Student: What surface does this minibinder cover on its target, the RNA polymerase Rpb4/RPC9 core domain-containing protein from Vitrella brassicaformis?

Target: MAANKKESDEDQATILTLGEVVAVYSLEGNQAKIKAPAAKQALEYAKEFATIRNQHTMNDMRVHKFQHGEWLNGQLKGHEFASLVDLLPTDVEQAKALLPTLKRFSDDELSPVLEDLQTYAQEGGGQVEQ

Starting binder: SSALLARLKAAVRRALSSSGFRRLLRVLRQAAPPLADVSKADDPDDAVLRSVVYRPLDEIARAIEENDDEDAVERILENPRVRGLLRRAARS

Structure prediction before any mutation:
């Protein structure tokens, strides 16, 4: 229903997960574009804290679960998607505590999303200690 | 509001206020403008990098400080990513 491209898709499309940042800027030609010492330190931070680094896994999740709206009938915002991937909440109450805007969704709507996300993290090489 | 909640918030503040971690945050904040400014950036790659890198740190800190419910704060602190960040902050 709300899976139509939203009026702010450009703003949402510019919000990358940490794993996506690492993938984009670890390529040889793109590393040369990051010149400021602070930006280089930011990239090193992203490398340390990225949860899902496998490029195929990240792209599948971004395209199918977020852009094509398989999660939550396309109602996720870009910052919510990126934060869910980066933080990997373990249950719905934790997700809503970390991201209060998710309170607009029921627990039954969010629970399958969090389960999918954990599966992606395990398959994508995420190094999350339990 | 309980004594446990106050102690949990204080522990998080100590972890996030260590000198090494504060220097890192200061450097990252100087490199990344607030998200409200991202749409005006002349260098999209740099602006996107800046906004993405800061988001999880800001969200964790805000979530912990804004909650008055100790059960919610305990749930946040059970998150492995939150614990990993706090362990890194404590290493400095």
């Amino acid at each position: 229903m709300a899976a139509n491209k939203k009026e702010s898709d450009e703003d949402q499309a510019t919000i990358l997960t940490l794993g996506e940042v690492v993938a984009v800027y670890s390529l040889e030609g793109n590393q040369a574009k990051i010149k400021a010492p602070a930006a280089k330190q930011a990239l090193e931070y992203a490398k340390e804290f990225a949860t899902i680094r496998n490029q195929h896994t990240m792209n599948d999740m971004r395209v199918h679960k977020f852009q094509h709206g398989e999660w939550l009938n396309g109602q996720l915002k870009g910052h919510e998607f990126a934060s869910l991937v980066d933080l990997l909440p373990t249950d719905v109450e934790q997700a809503k505590a970390l991201l209060p805007t998710l309170k607009r969704f029921s627990d039954d709507e969010l629970s399958p999303v969090l389960e999918d996300l954990q599966t992606y993290a395990q398959e994508g090489g995420g190094q999350v200690e339990q | 509001s309980s004594a446990l909640l106050a102690r949990l918030k204080a522990a998080v503040r100590r972890a996030l206020s260590s000198s090494g971690f504060r220097r890192l945050l200061r450097v990252l904040r100087q490199a990344a403008p607030p998200l409200a400014d991202v749409s005006k950036a002349d260098d999209p790659d740099d602006a996107v990098l800046r906004s993405v890198v800061y988001r999880p740190l800001d969200e964790i800190a805000r979530a912990i400080e804004e909650n008055d419910d100790e059960d919610a704060v305990e749930r946040i602190l059970e998150n492995p990513r939150v614990r990993g960040l706090l362990r890194r902050a404590a290493r400095s």

Tutor: A largely helical face mixing nonpolar and charged patches. The binder's third helix crosses target Val21, Tyr45 and Asp86, its fourth reaches Leu98, and its fifth meets Phe49. All structures and binding outcomes here are computed, not measured. Each variant changes the baseline, the best binder so far.

Student: Briefly, what do Ala31 to Trp and Arg55 to Met do to binding?

Tutor: They impair predicted binding. Trp31 settles against target Ala38, but Met55, now beside target Tyr45, cannot reproduce arginine's hydrogen bond to target Ser83 or its salt bridge to Asp86.

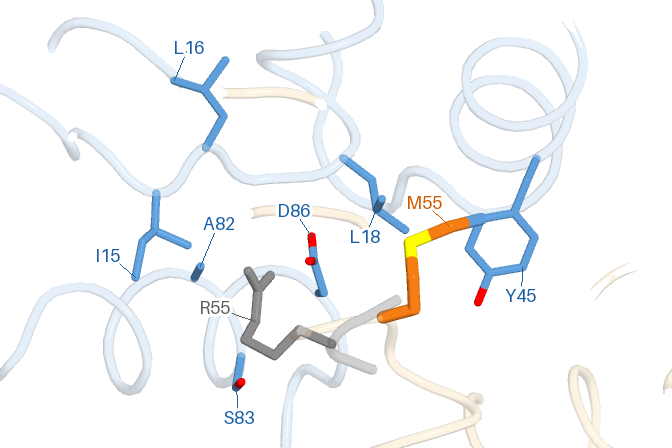
Binder Arg55 to Met near target Tyr45, Ser83 and Asp86, with the old side chain gray, the new orange and target residues blue. The close-ups each come from a single predicted structure, whose polar contacts are dashed; the discussion ignores those that don't recur across predictions.

Student: Do Gln30 to Lys, Leu49 to Val and Arg81 to Val make it bind better?

Tutor: Yes, predicted binding rises, making this the baseline. Val49 trades target Val21 for Tyr25 and Leu43. Val81 keeps target Thr51 and Leu87 and adds Leu88, nonpolar surroundings that plausibly suit valine. Position 30 stays off the interface.

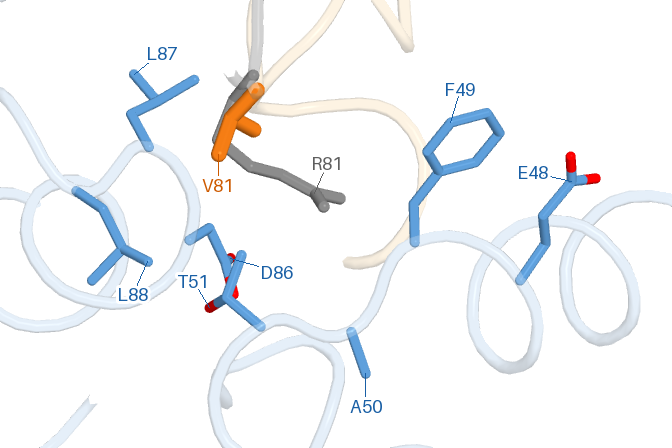
Binder Arg81 to Val near target Thr51, Leu87 and Leu88.

Student: True or false: Val53 to Met, Tyr54 to Met and Arg55 to Phe strengthen binding.

Tutor: False; predicted binding is essentially unchanged, so the baseline stays. Position 53 leaves target Ala42 and Tyr45, and 55 loses its polar bonds. The binder shifts, and new packing, Met54 on target Ile15 and Phe55 on target Leu18, may compensate.

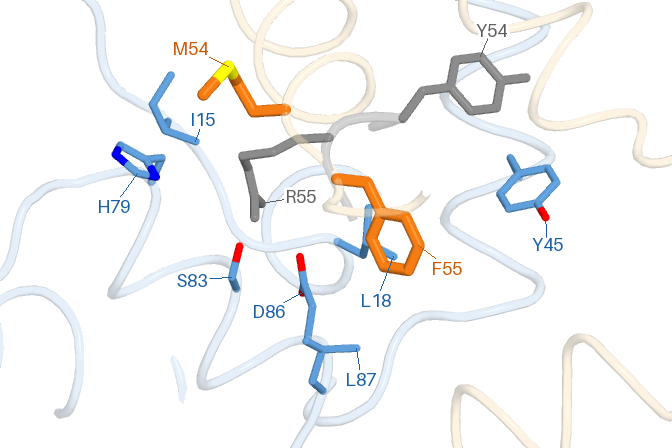
Binder Arg55 to Phe and Tyr54 to Met near target Ile15, Leu18 and Asp86.

Student: How would Ser39 to Gly, Asp45 to His, Ile76 to Val and Leu85 to His affect the interaction?

Tutor: They are predicted to strengthen it, and all carry forward. His45, replacing an aspartate without steady contact, hydrogen-bonds to target Tyr25. His85 keeps target Phe49 and adds a hydrogen bond to Tyr45. Histidine's polar ring may suit tyrosines, though no change is tested alone. Val76 retains target Leu98 but loses Ala97; position 39 stays clear.

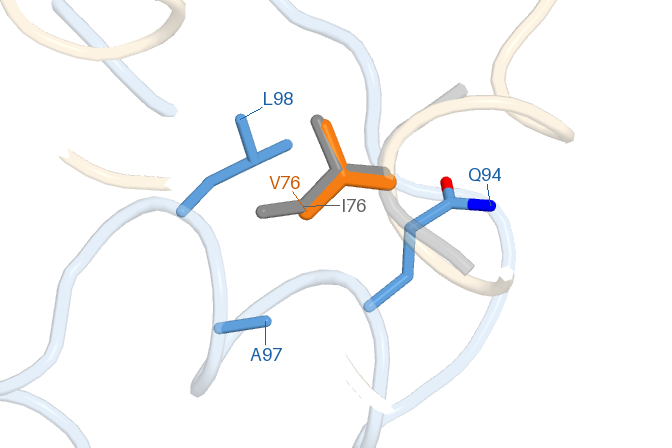
Binder Ile76 to Val near target Ala97 and Leu98.

Student: Imagine the baseline with Arg55 to Tyr, Arg75 to Lys and His85 to Lys. How does affinity compare?

Tutor: Predicted affinity is far lower. The binder moves, and hydrogen bonds to target Ser83, Gln94 and Tyr45 disappear from those positions, along with salt bridges to Asp86 and Glu93. Lys85's new bonds to target backbone apparently cannot compensate.

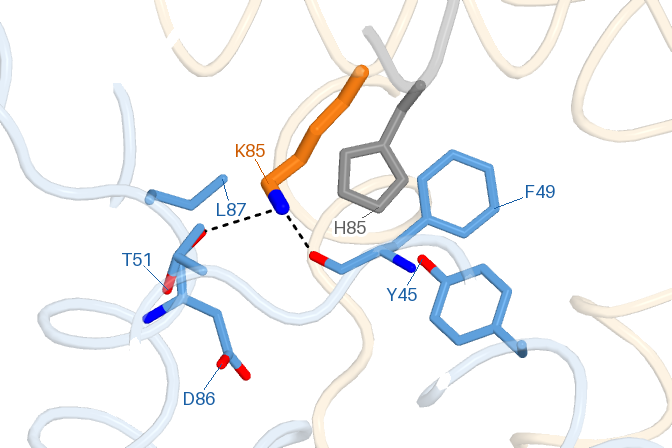
Binder His85 to Lys near target Tyr45, Phe49 and Asp86.

Student: What about Asp43 to Tyr, Val49 to Thr, Arg55 to Met and Glu59 to Gln?

Tutor: They impair modelled binding. The binder repositions, leaving Tyr43, Thr49 and Met55 without steady partners, although Gln59 bonds to target Leu98's backbone. Threonine's hydroxyl may suit the nonpolar patch around target Ile34 poorly.

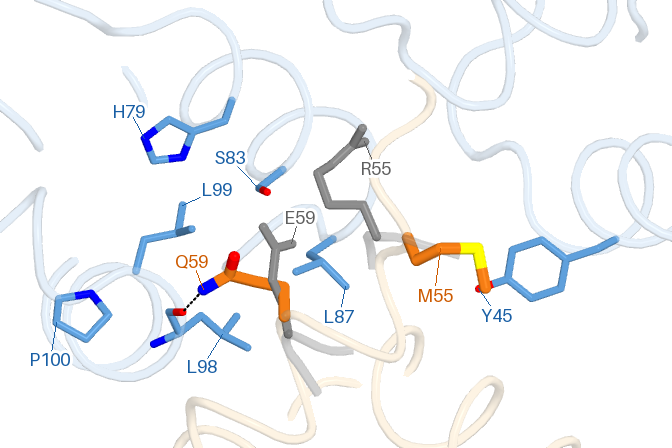
Binder Glu59 to Gln and Arg55 to Met near target Ser83 and Leu98.

Student: Do Pro56 to Phe, Arg75 to Gln and Val81 to Ile help?

Tutor: No, predicted binding is worse. Phe56 adds target Leu18 and Ile81 keeps valine's partners, but neutral Gln75 forfeits the salt bridge to target Glu93. Packing elsewhere on target Leu98 and Leu99 also slips.

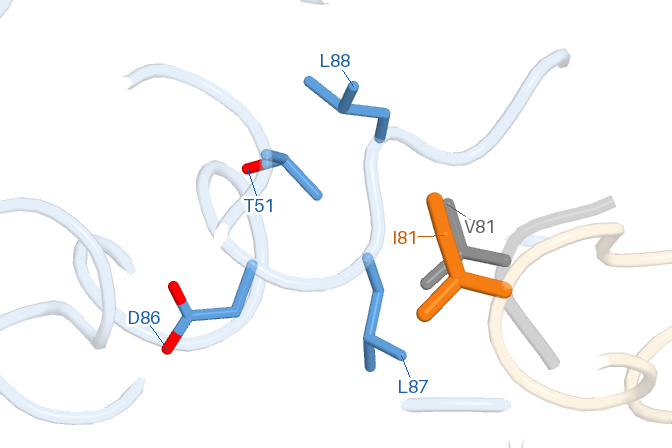
Binder Val81 to Ile near target Thr51, Leu87 and Leu88.

Student: True or false: Glu59 to Val, Asn67 to Asp and Glu78 to Leu tighten binding.

Tutor: False; predicted binding holds level, and the baseline stands. Val59 exchanges a hydrogen bond to target Ser83 for packing on Leu87 and Leu98, perhaps an even trade. Positions 67 and 78 remain peripheral.

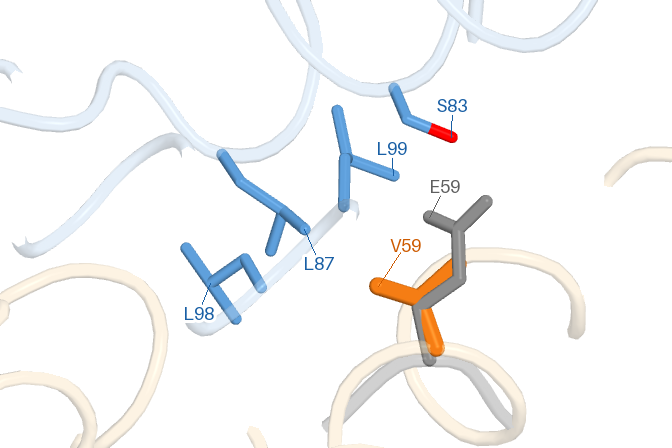
Binder Glu59 to Val near target Ser83, Leu87 and Leu98.

Student: How would Leu28 to Gly and Val52 to Ala alter the interaction?

Tutor: They would strengthen it, the predictions say, giving a new baseline. Position 28 has no steady contact, and Ala52 only grazes target Leu16, where valine packs. Smaller residues may let neighbors settle: binder Leu24, Val27 and Val49 gain target Tyr45, Ala38 and Val21, respectively.

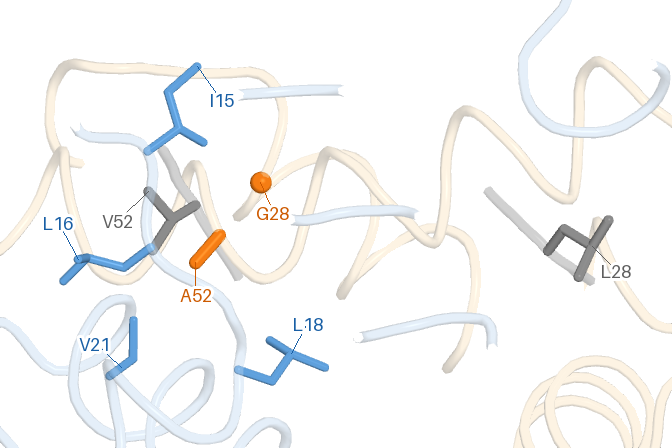
Binder Val52 to Ala and Leu28 to Gly, with target Leu16, Leu18 and Val21.

Student: Picture Val27 to Leu with Ala72 to Phe. Where does affinity land?

Tutor: Below the baseline, as computed. Leu27 keeps target Ala38 and Phe72 rests on target Ala97, but binder Val76 loses target Leu98, possibly displaced by the nearby ring.

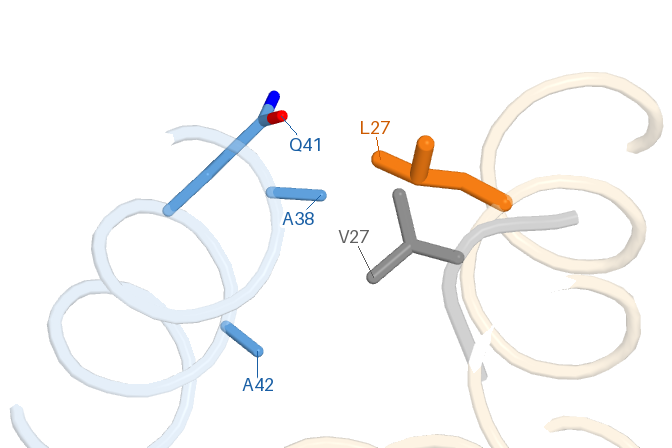
Binder Val27 to Leu near target Ala38.

Student: Briefly, Val27 to Trp, Ala63 to Tyr and Gly84 to Met?

Tutor: They impair predicted binding. Trp27 spreads onto target Ala39 and Ala42, and Met84 reaches target Phe49. However, Tyr63 swaps target Leu98 for Ala97, and binder Leu24 leaves target Tyr45. The added bulk may disturb the fit.

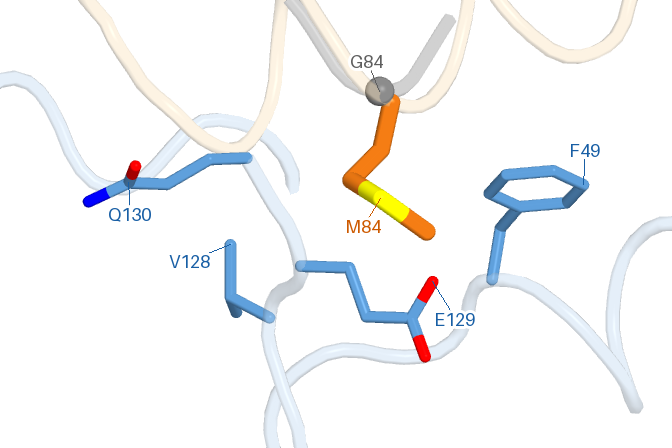
Binder Gly84 to Met near target Phe49, Val128 and Glu129.

Student: Is binding better with Pro34 to Glu, Ala63 to Pro, Glu78 to Phe and Arg88 to Lys?

Tutor: No, it is expected to weaken. Lys88 preserves the salt bridge to target Glu48, and positions 34 and 78 stay peripheral. Pro63 loses target Leu98 and, lacking a backbone amide hydrogen, may distort its helix.

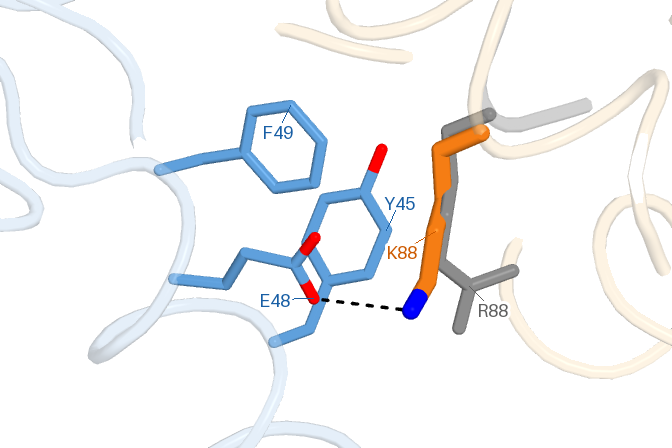
Binder Arg88 to Lys near target Glu48 and Phe49.

Student: True or false: Tyr54 to Leu, Arg55 to Gln and Arg75 to Ala improve binding.

Tutor: False; predicted binding is about the same, so none is kept. Position 54 stays clear, while 55 and 75 lose salt bridges to target Asp86 and Asp91. A new one, from binder Asp43 to target Lys35, may help, but the contacts don't fully explain this tolerance.

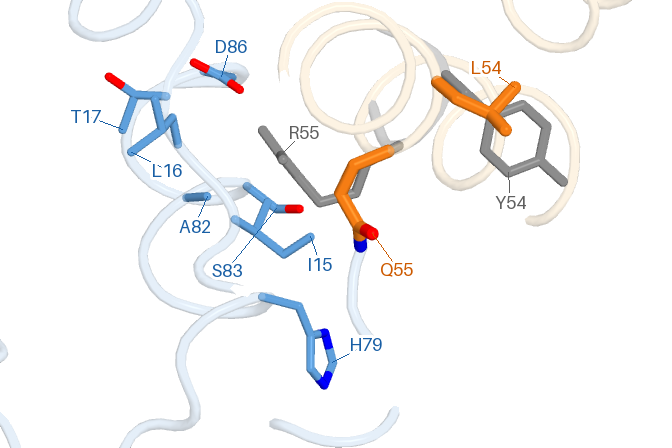
Binder Arg55 to Gln and Tyr54 to Leu near target Ser83 and Asp86.

Student: What would Val49 to Ile, Ala52 to Met and Arg55 to His do?

Tutor: They would greatly weaken the modelled interaction. Ile49 loses valine's seat among target Val21, Tyr25, Ile34 and Leu43, and Met52 merely brushes target Ile15, suggesting crowding. His55 hydrogen-bonds to target Asp86 but loses the bonds to Leu16 and Ser83.

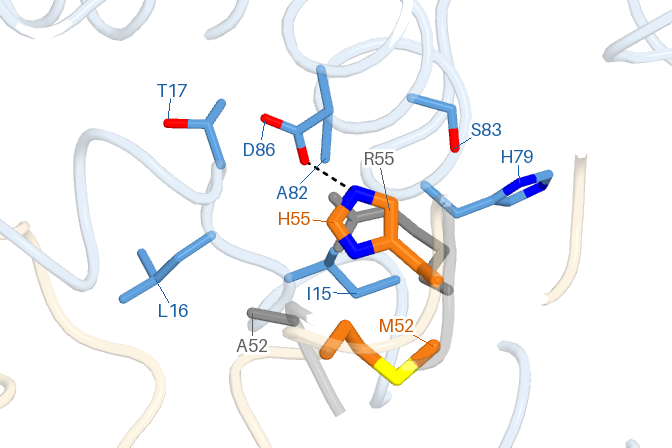
Binder Arg55 to His and Ala52 to Met near target Ile15, Leu16 and Asp86.

Student: Suppose only Asp71 to Gln and Asn79 to Tyr differ. How does affinity compare?

Tutor: It is predicted to be far lower. Position 71 stays off the interface, so suspicion falls on loop position 79. Asparagine links target Leu87's backbone with Gln94. Tyrosine reaches more residues but drops the Gln94 hydrogen bond, and binder Leu24, Val27 and Val81 lose packing.

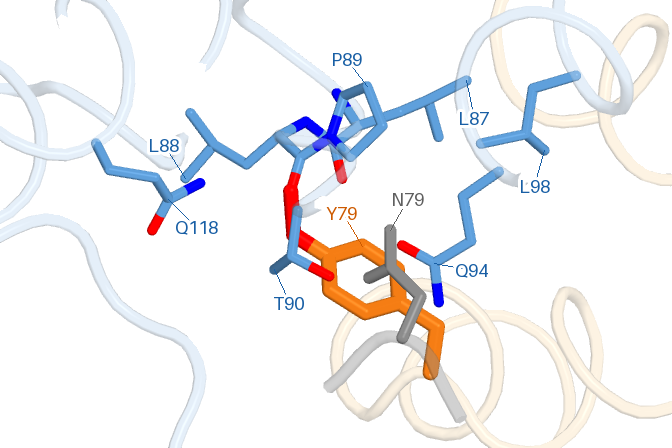
Binder Asn79 to Tyr near target Leu87, Leu88 and Gln94.

Student: And Val76 to Ile with His85 to Thr?

Tutor: They impair computed binding. Ile76 meets target Ala97 instead of Leu98. Thr85 keeps the hydrogen bond to target Tyr45 but loses packing on it and Phe49, suggesting that bond alone is insufficient.

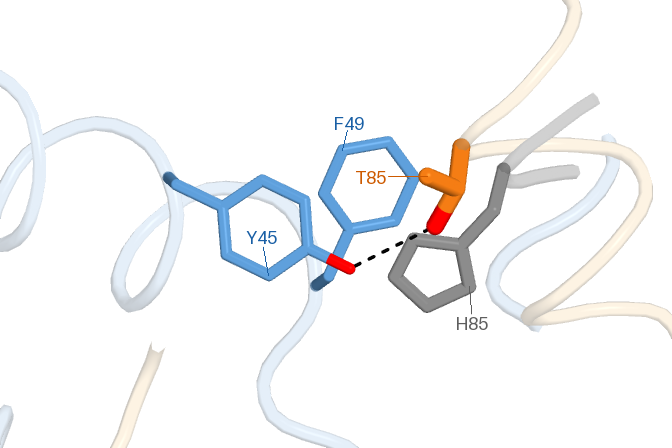
Binder His85 to Thr near target Tyr45 and Phe49.

Student: Do Leu24 to Phe, Lys40 to Arg, Val53 to Asn and Arg55 to Phe bind better?

Tutor: No, predicted binding is much worse. The binder shifts: Asn53 abandons target Ala42 and Tyr45 for hydrogen bonds to Ser83 and Asp86, which Phe55's ring cannot make. Phe24 gains packing and Arg40 stays clear, but binder His45 loses its bond to target Tyr25.

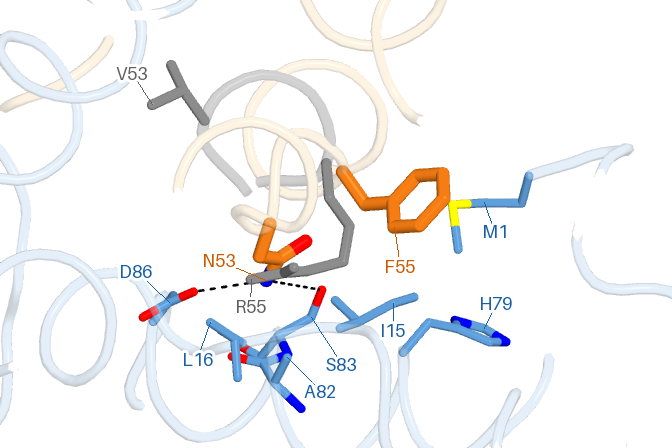
Binder Arg55 to Phe and Val53 to Asn near target Ser83 and Asp86.

Student: True or false: Leu24 to Val, Val49 to Leu, Arg50 to Leu and Ala52 to Val strengthen binding.

Tutor: False; predicted binding weakens. Shorter Val24 misses target Tyr45, and Leu49 loses target Val21 and Ala42. Leu50 keeps target Ala38 and Ala39, while Val52 adds no firm contact.

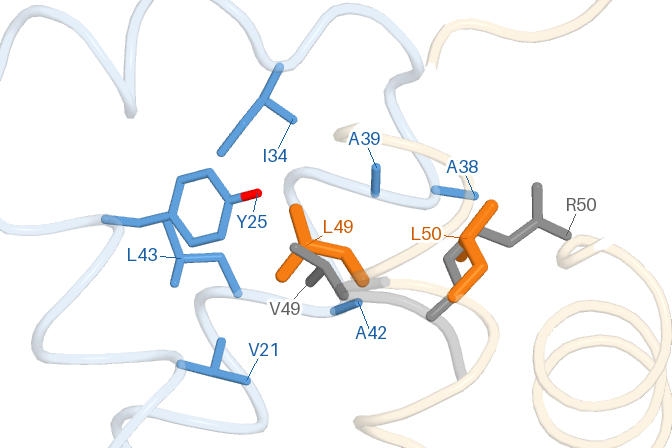
Binder Val49 to Leu and Arg50 to Leu near target Val21, Ala39 and Ala42.

Student: Which design is best overall?

Tutor: The baseline completed by Gly28 and Ala52, which also carries Lys30, Gly39, His45, Val49, Val76, Val81 and His85. It is predicted to bind far better than the start, with a confidently modelled interface.

Final binder: SSALLARLKAAVRRALSSSGFRRLLRVGRKAAPPLADVGKADDPHDAVVRSAVYRPLDEIARAIEENDDEDAVERVLENPVVRGHLRRAARS

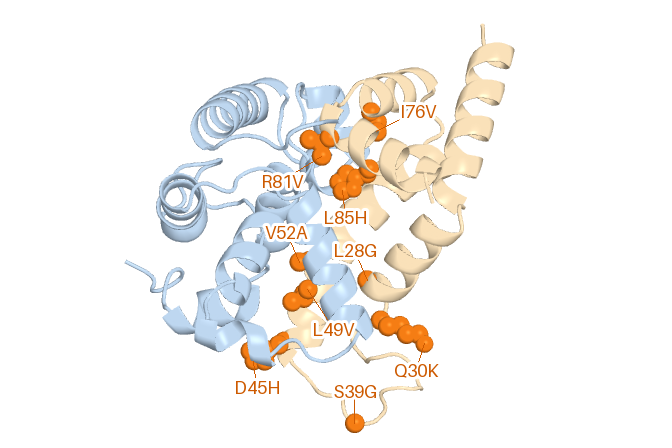
The final complex, target pale blue and binder pale orange, with side chains differing from the start as orange spheres.

Student: What does this target want from a binder?

Tutor: The predictions favor compact nonpolar residues: Val49 by target Val21 and Ile34, Val53 by target Ala42, Ala63 and Val76 by target Leu98, Val81 by target Leu87, and a small residue at 52. They favor histidines at 45 and 85 against the target's tyrosines, Asn79 bonding to target Gln94, and a positive charge at 88 facing target Glu48. Arg55 suits target Ser83 and Asp86; some variants tolerate its loss, but none improves.

Because changes come in groups, individual credit is uncertain. Still, the predictions discourage polar residues at 49 and 53, proline at 63, and extra bulk at 27, 52 or 79, where a larger side chain may cost its neighbors their fit.